# Mutating a nanobody against a Streptomyces monooxygenase

The target was an antibiotic biosynthesis monooxygenase from Streptomyces.

Target sequence: MIVLVNVFQVRRSTAEFEREFARAAECMRAQPGFLHHRLLRSLGTGSTYVNVAEWQDEQSLRDALARPEVTERLRPLAAFATGRPTVCRPVLDGSPLEV

Starting nanobody, numbered sequentially along the chain: EVQLVESGGGLVQPGGSLRLSCAASGRTISTINMAWYRQAPGKGRELVAGITVGGSTGYADSVKGRFTISRDNAKNTLYLQMNSLRPEDTAVYYCVAVDDPEIEDVTLWVFAKSYWGQGTLVTVSS

The predicted pose of the binder on its target:
Amino acid sequence: MIVLVNVFQVRRSTAEFEREFARAAECMRAQPGFLHHRLLRSLGTGSTYVNVAEWQDEQSLRDALARPEVTERLRPLAAFATGRPTVCRPVLDGSPLEV
Amino acid sequence: EVQLVESGGGLVQPGGSLRLSCAASGRTISTINMAWYRQAPGKGRELVAGITVGGSTGYADSVKGRFTISRDNAKNTLYLQMNSLRPEDTAVYYCVAVDDPEIEDVTLWVFAKSYWGQGTLVTVSS
């Protein structure tokens, strides 16, 4: 399992970004090897977003991003925000300590 | 700003070769990530090949071993050498400048700001 962390700096309407992101995310959620994602919005100025997406493996992510149908669904996001993606391997997981 | 003008498209037989050129102006291409994308009839645009600021290259699986991306910094020109062409390579080919030198994985460039040329048509047909 790998995690794509993508930090977006939103240049225009955050409401429009969230709607366009949701449409793009539907396409990514349909791809083989997609596991889970969460789009986070900063509490400060509210113009920074972080998408945390879990994928089965790096090849599944690369295959998804290589599909033209996916690329065309993602491209409109560039009108609203610039993303800075990083592909990560989990190295530490923690849960609340139990009694 | 970056202006990109592709050339070298045309009609070629299967198994043939073609070299695409992309003349860039407004920015020095040695300072930006560059790519070739293509759009087949009725399909979305797909990454073909990319070259990073540092000179690392990446290719779509469908073109590996057949296509070579390169650049000539003195001429501010990006190239795509296409060998062993197949009918499925028929597409409009776009030169793309990707304005984020921090992203080294070419498949992630879809998230970055980019500048596109007008495209050049490549037709592979008997």
């Amino acid at each position: 399992m790998i995690v794509l962390v993508n930090v977006f700096q939103v240049r225009r309407s955050t409401a429009e970004f969230e709607r366009e992101f949701a449409r793009a995310a539907e396409c990514m959620r349909a791809q083989p090897g997609f596991l889970h994602h969460r789009l986070l919005r900063s509490l400060g100025t509210g113009s920074t977003y972080v998408n945390v997406a879990e994928w089965q493996d790096e090849q599944s992510l690369r295959d998804a991003l290589a599909r033209p149908e996916v690329t065309e669904r993602l491209r409109p996001l560039a009108a609203f925000a610039t993303g800075r993606p990083t592909v990560c391997r989990p190295v530490l997981d923690g849960s609340p300590l139990e009694v | 700003e970056v202006q990109l003008v592709e050339s070298g498209g045309g009609l070629v037989q299967p198994g043939g070769s073609l070299r695409l050129s992309c003349a860039a102006s407004g920015r020095t291409i040695s300072t930006i990530n560059m790519a070739w994308y293509r759009q087949a009839p009725g399909k979305g645009r797909e990454l073909v090949a990319g070259i990073t600021v540092g000179g690392s290259t990446g290719y779509a699986d469908s073109v590996k071993g057949r296509f070579t991306i390169s650049r000539d910094n003195a001429k501010n020109t990006l190239y795509l050498q296409m060998n062993s062409l197949r009918p499925e390579d028929t597409a409009v080919y776009y030169c793309v400048a990707v304005d984020d030198p921090e992203i080294e994985d070419v498949t992630l460039w879809v998230f970055a700001k980019s500048y596109w040329g007008q495209g050049t048509l490549v037709t592979v047909s008997s």

All structures and outcomes described here were computed, and none was measured.

## Step 1: Phenylalanine 111 to tyrosine

Phe111, in the binder's CDR3 loop, nestled among the target's Leu4, Asn6, Phe8, Leu65, Leu74 and Pro85, and its backbone hydrogen-bonded to that of target Gly83. With tyrosine in its place, the design ranked far lower than the starting nanobody, which remained the current lead.

The variant could not be placed reliably on the target. Tyrosine adds only a hydroxyl, so this largely nonpolar pocket probably lacked the room or a hydrogen-bond partner for it.

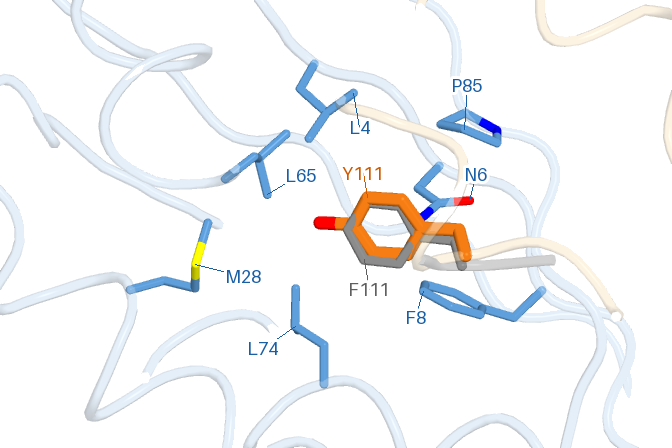
Phenylalanine 111 to tyrosine, with the old side chain in gray, the new one in orange and target residues, including Phe8, Leu65 and Leu74, in blue. Each close-up shows one of several predicted models, with close polar atoms joined by dashes; the text counts only contacts that most of the models share.

## Step 2: Lysine 113 to aspartate

This mutation reversed the charge of CDR3's Lys113, which only grazed the target's Thr82. Predicted binding was essentially unchanged, and the mutation was not kept.

Asp113 formed a salt bridge with target Arg11 and lay against Thr82, hydrogen-bonding to it. On an exposed surface, such bonds may do little more than repay the cost of displacing water.

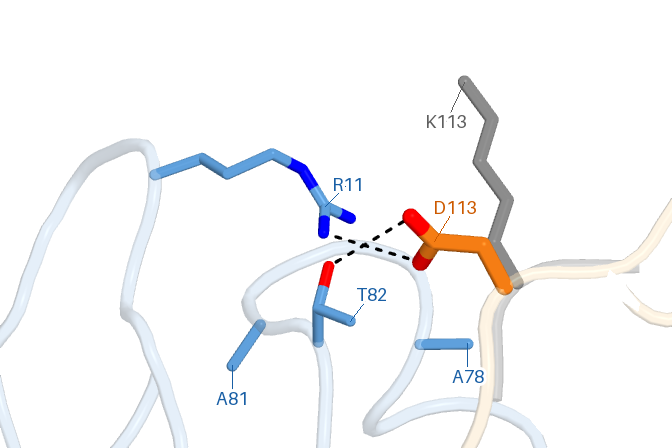
Lysine 113 to aspartate, shown with target Arg11 and Thr82.

## Step 3: Aspartate 105 to tyrosine

Asp105 in CDR3 made a salt bridge with the target's Arg62, while also lying near the like charge of target Glu58. The tyrosine variant was predicted to bind far worse and was set aside.

No dependable model of the complex emerged. Losing the attraction to Arg62 may have outweighed any relief from repulsion by Glu58.

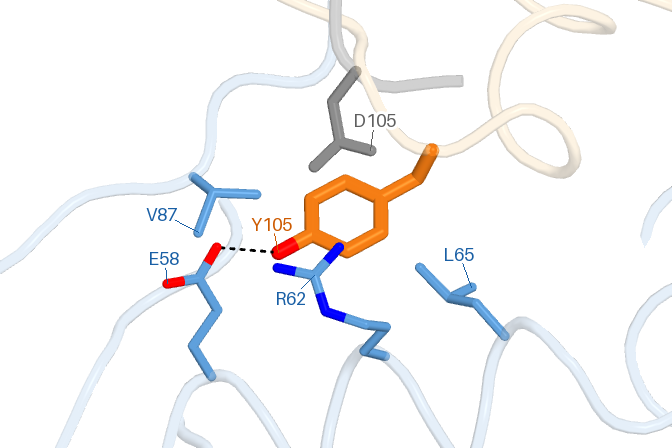
Aspartate 105 to tyrosine, with target Glu58, Arg62, Leu65 and Val87.

## Step 4: Isoleucine 103 to phenylalanine

The binder's Ile103, also in CDR3, rested on Pro85 in a target strand. Phenylalanine there was expected to reduce affinity sharply, so isoleucine stayed.

The variant's binding geometry was uncertain. Both residues are hydrophobic, which suggests that the particular shape of isoleucine mattered.

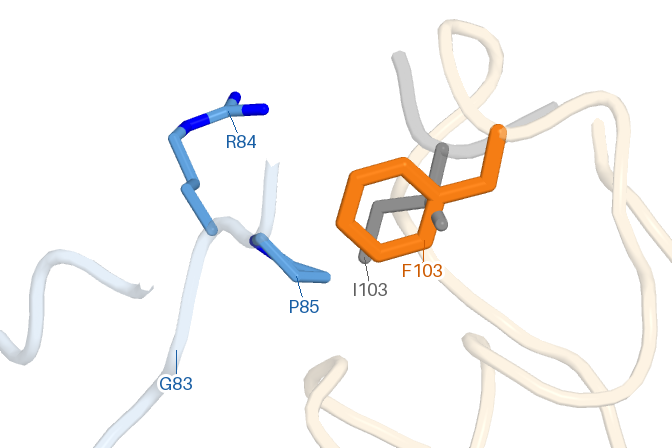
Isoleucine 103 to phenylalanine, with target Gly83, Arg84 and Pro85.

## Step 5: Serine 114 to asparagine

Ser114 in CDR3 had no consistent contact with the target. The asparagine variant ranked higher and became the current lead.

Asn114 itself only brushed target Ala78. Elsewhere, binder Tyr37 gained contact with target Thr71 and binder Val110 with target Arg75, while binder Leu108 lost contact with target Val87. The loop may have settled a little differently against the target's helix, though these contacts do not clearly explain the gain.

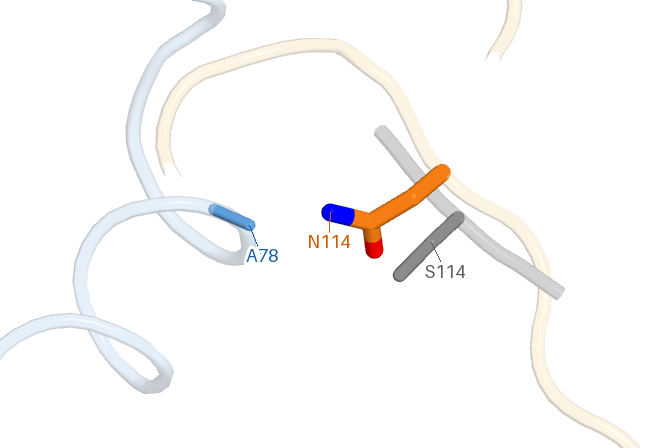
Serine 114 to asparagine, with target Ala78.

## Step 6: Isoleucine 103 to valine

This step trimmed one carbon from the binder's Ile103, the side chain lying against target Pro85. Predicted binding was greatly reduced relative to the current lead, and the mutation was dropped.

The prediction gave no trustworthy arrangement of the two proteins. With both a larger and a smaller hydrophobic residue faring badly, a close fit at this position seemed likely.

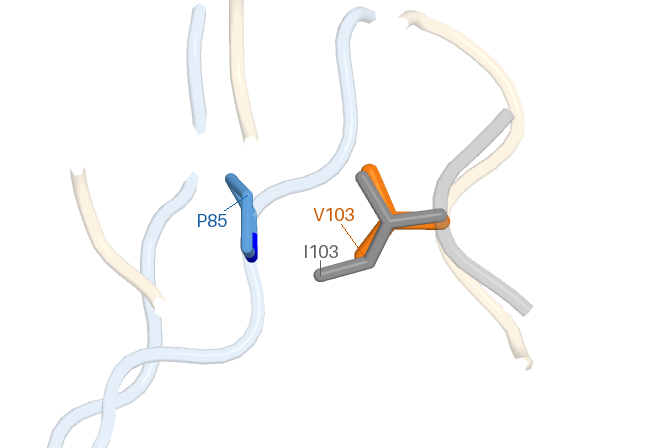
Isoleucine 103 to valine, with target Pro85.

## Step 7: Glutamate 102 to lysine

Glu102 in CDR3 made only glancing contact with the target's Arg84. Reversing its charge gave a design that ranked far lower, leaving the current lead in place.

Lys102 put a positive charge near Arg84, and repulsion is a plausible cause. The binder's Tyr37 and Val110 also lost their respective contacts with target Thr71 and Arg75, and binder Asp105 came near target Glu58, although binder Leu108 regained target Val87.

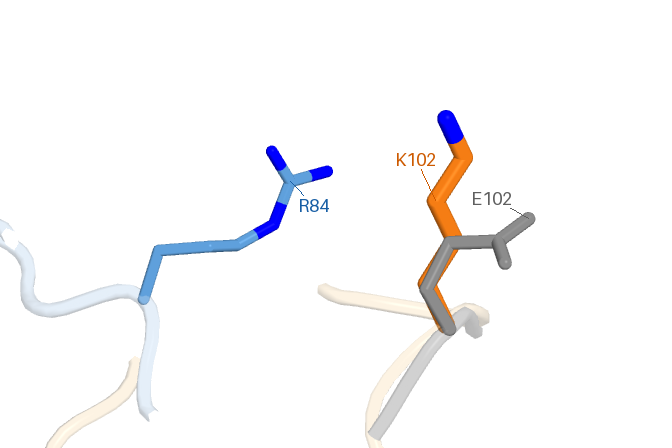
Glutamate 102 to lysine, with target Arg84.

## Step 8: Valine 110 to arginine

Val110 in CDR3 sat against Leu74 and Arg75 on a target helix. The arginine variant was predicted to bind much worse and was discarded.

Its position on the target could not be established. A long, positive side chain probably suited neither the nonpolar Leu74 nor the positive Arg75.

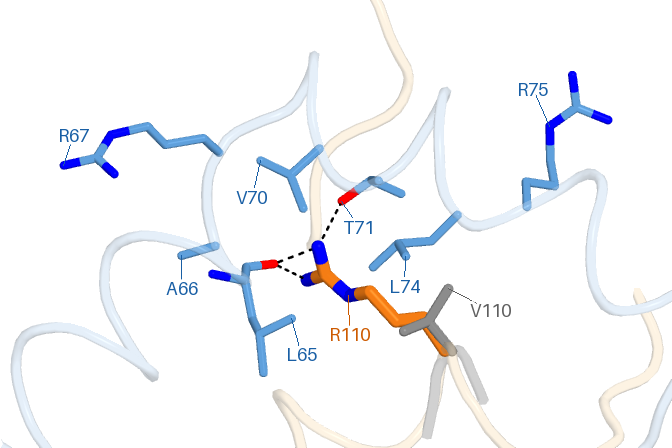
Valine 110 to arginine, with target residues including Thr71, Leu74 and Arg75.

## Step 9: Glutamate 102 to tryptophan

Here a large, neutral ring system replaced the binder's Glu102, which lightly touched target Arg84. This was expected to reduce affinity severely, and glutamate was retained.

There was no reliable complex to inspect. Lysine and tryptophan both removed a negative charge, so glutamate may have contributed through attraction to Arg84, which needs little direct contact, or by supporting the loop's shape.

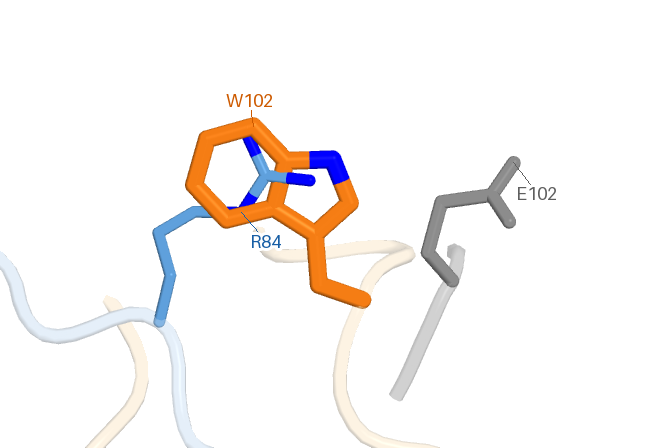
Glutamate 102 to tryptophan, overlaid on the earlier design's pose, with target Arg84.

## Step 10: Phenylalanine 111 to histidine

In the current lead, Phe111 contacted the target's Asn6, Phe8, Leu65, Leu74 and Pro85 and kept its backbone hydrogen bond to Gly83. With histidine, the design ranked far lower and was not pursued.

No convincing binding mode was found. Histidine is aromatic but smaller and more polar, and it probably filled the hydrophobic pocket poorly.

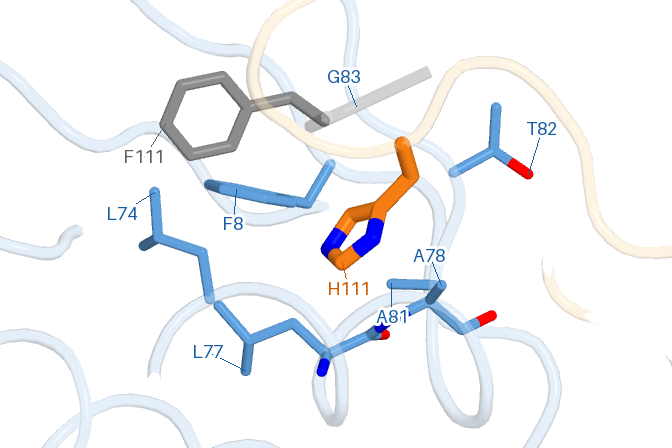
Phenylalanine 111 to histidine, with target residues including Phe8, Leu74 and Gly83.

## Step 11: Aspartate 105 to serine

By this point the binder's Asp105 was only in marginal contact with target Arg62. Serine in its place strongly reduced predicted binding, so aspartate remained.

The modelled complex was uncertain, and so faint a contact hardly explains the loss. Since small serine fared badly, as bulky tyrosine had, the missing carboxylate was a likelier cause than crowding.

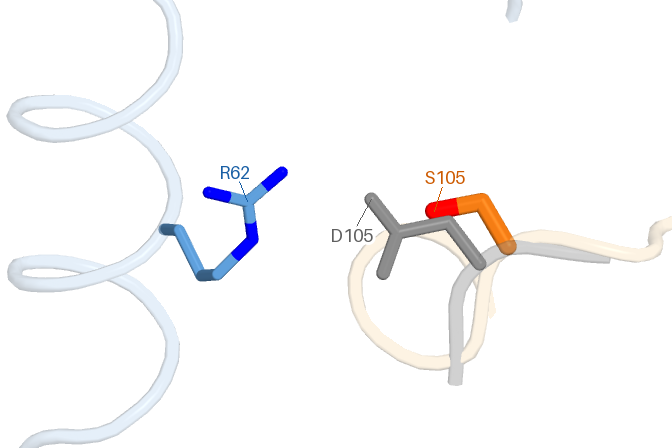
Aspartate 105 to serine, overlaid on the earlier design's pose, with target Arg62.

## Step 12: Phenylalanine 111 to isoleucine

This mutation exchanged the ring of binder Phe111, lodged among target Phe8, Leu65, Leu74 and their neighbours, for a branched aliphatic group. The variant was predicted to bind far worse, and the current lead stood.

It could not be positioned with confidence. Hydrophobicity alone was apparently insufficient: taken with tyrosine and histidine, the result pointed to a need for a flat, fully nonpolar ring.

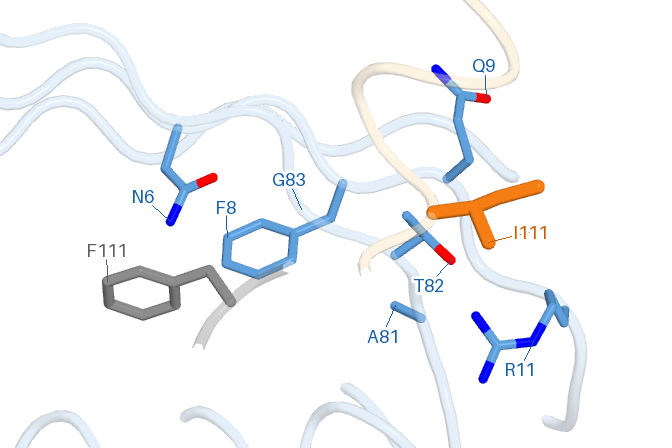
Phenylalanine 111 to isoleucine, overlaid on the earlier design's pose, with target residues including Asn6, Phe8 and Gly83.

## Step 13: Valine 110 to threonine

The binder's Val110, against target Leu74 and Arg75, had one methyl group exchanged for a hydroxyl. The resulting design ranked far lower and was left behind.

How it would sit on the target was unclear. Because threonine and valine have nearly the same shape, added polarity was the likely problem.

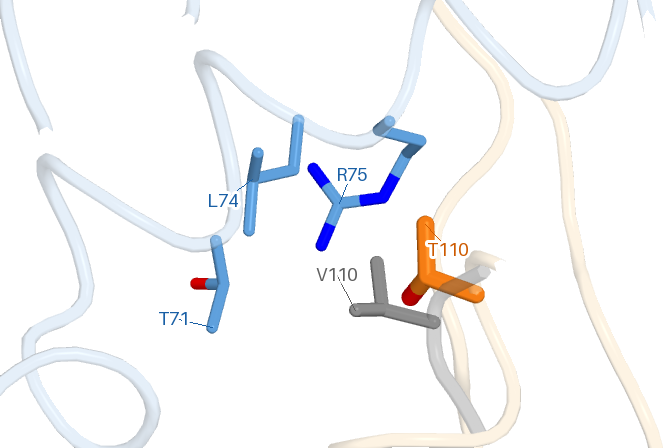
Valine 110 to threonine, with target Thr71, Leu74 and Arg75.

## Step 14: Valine 110 to glutamine

Glutamine brought a longer, neutral side chain to the spot where binder Val110 met target Leu74 and Arg75. Predicted binding was heavily reduced, and valine was kept.

The prediction did not settle on a credible complex. Burying an amide against leucine would probably sacrifice hydrogen bonds to water without replacing them.

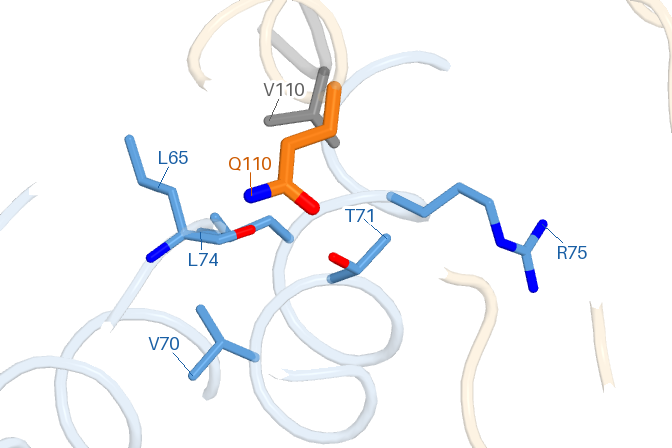
Valine 110 to glutamine, overlaid on the earlier design's pose, with target residues including Leu74 and Arg75.

## Step 15: Alanine 112 to arginine

Ala112 in CDR3 just skimmed the target's Ala78 and Gly83. The arginine variant ranked lower and was not carried forward.

Arg112 hydrogen-bonded to the backbone of Gly83 but brought its charge close to target Arg84. Binder Val110 also lost contact with target Arg75, while binder Leu108 regained target Val87. The repulsion and altered packing may together have cost more than the hydrogen bond supplied.

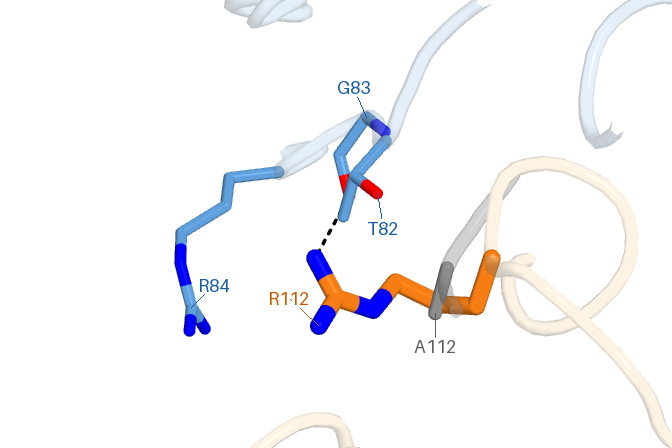
Alanine 112 to arginine, with target Thr82, Gly83 and Arg84.

## Step 16: Threonine 107 to tryptophan

Thr107 in CDR3 leaned on Leu65 in a target helix. Tryptophan there was expected to enhance affinity greatly, and this design, still carrying Asn114, became the current lead.

Trp107 kept the contact with Leu65 and extended over target Arg62 and Ala66. Its broad indole ring probably covered nonpolar surface that threonine could not reach, perhaps including the aliphatic stem of the arginine.

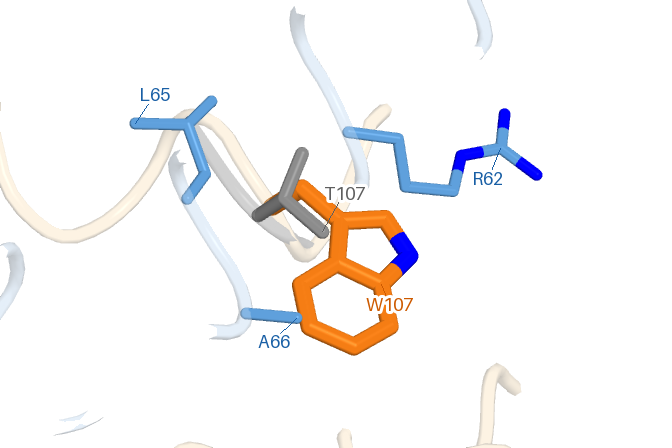
Threonine 107 to tryptophan, with target Arg62, Leu65 and Ala66.

## Step 17: Valine 110 to serine

In the current lead, Val110 still lay against target Leu74 and Arg75. The serine variant was predicted to bind far worse and was rejected.

Ser110 touched Leu74 but no longer reached Arg75. Salt bridges appeared from binder Arg45 to target Glu72 and from binder Asp105 to target Arg62, yet they apparently could not make up for the lost hydrophobic packing.

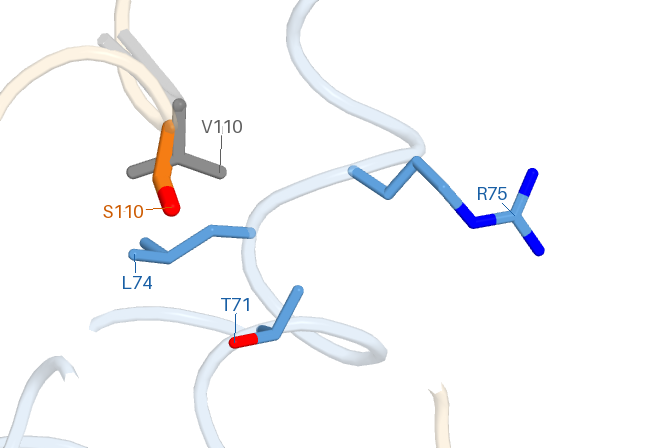
Valine 110 to serine, with target Thr71, Leu74 and Arg75.

## Step 18: Valine 110 to isoleucine

This step added one carbon to the binder's Val110, beside target Leu74 and Arg75. Predicted binding was improved, and the variant became the current lead.

Ile110 contacted the same target residues. It probably filled the space more completely while preserving the nonpolar character that the other replacements had given up.

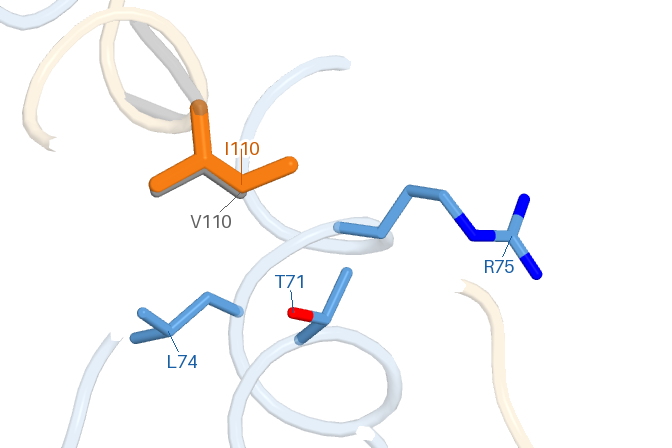
Valine 110 to isoleucine, with target Thr71, Leu74 and Arg75.

## The final design

The best design combined serine 114 to asparagine, threonine 107 to tryptophan and valine 110 to isoleucine. It ranked far higher than the starting nanobody, and its interface was predicted with confidence.

Final sequence: EVQLVESGGGLVQPGGSLRLSCAASGRTISTINMAWYRQAPGKGRELVAGITVGGSTGYADSVKGRFTISRDNAKNTLYLQMNSLRPEDTAVYYCVAVDDPEIEDVWLWIFAKNYWGQGTLVTVSS

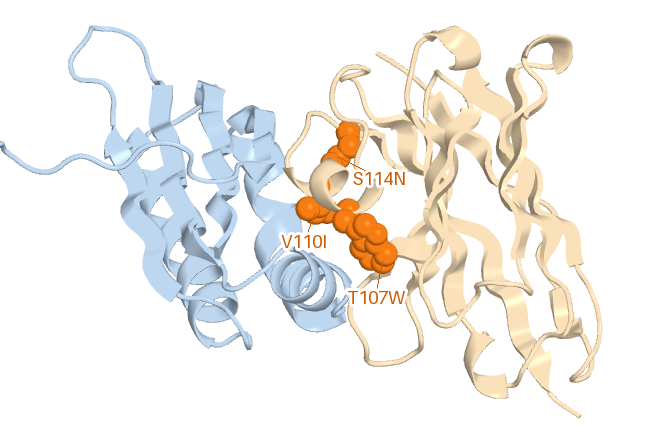
The whole final complex, with the target in pale blue, the binder in pale orange and the side chains that differ from the start as orange spheres.

## What this target wants from a binder

The predictions favored a CDR3 with closely fitted hydrophobic side chains. These were phenylalanine at 111 in the pocket around target Phe8, tryptophan at 107 across target Arg62, Leu65 and Ala66, isoleucine at 110 against target Leu74 and Arg75, and isoleucine at 103 on target Pro85. The binder's Leu108 and its framework residues Tyr37, Arg45, Glu46 and Trp116 completed the interface but were never varied.

Around that core, the predictions favored keeping binder Glu102 and Asp105 near target Arg84 and Arg62, respectively. They preferred asparagine to serine at binder position 114 and accepted either lysine or aspartate at 113. They disfavored polar or charged side chains at 110, positive charges near target Arg84, and every replacement tried for binder Ile103 or Phe111, however conservative.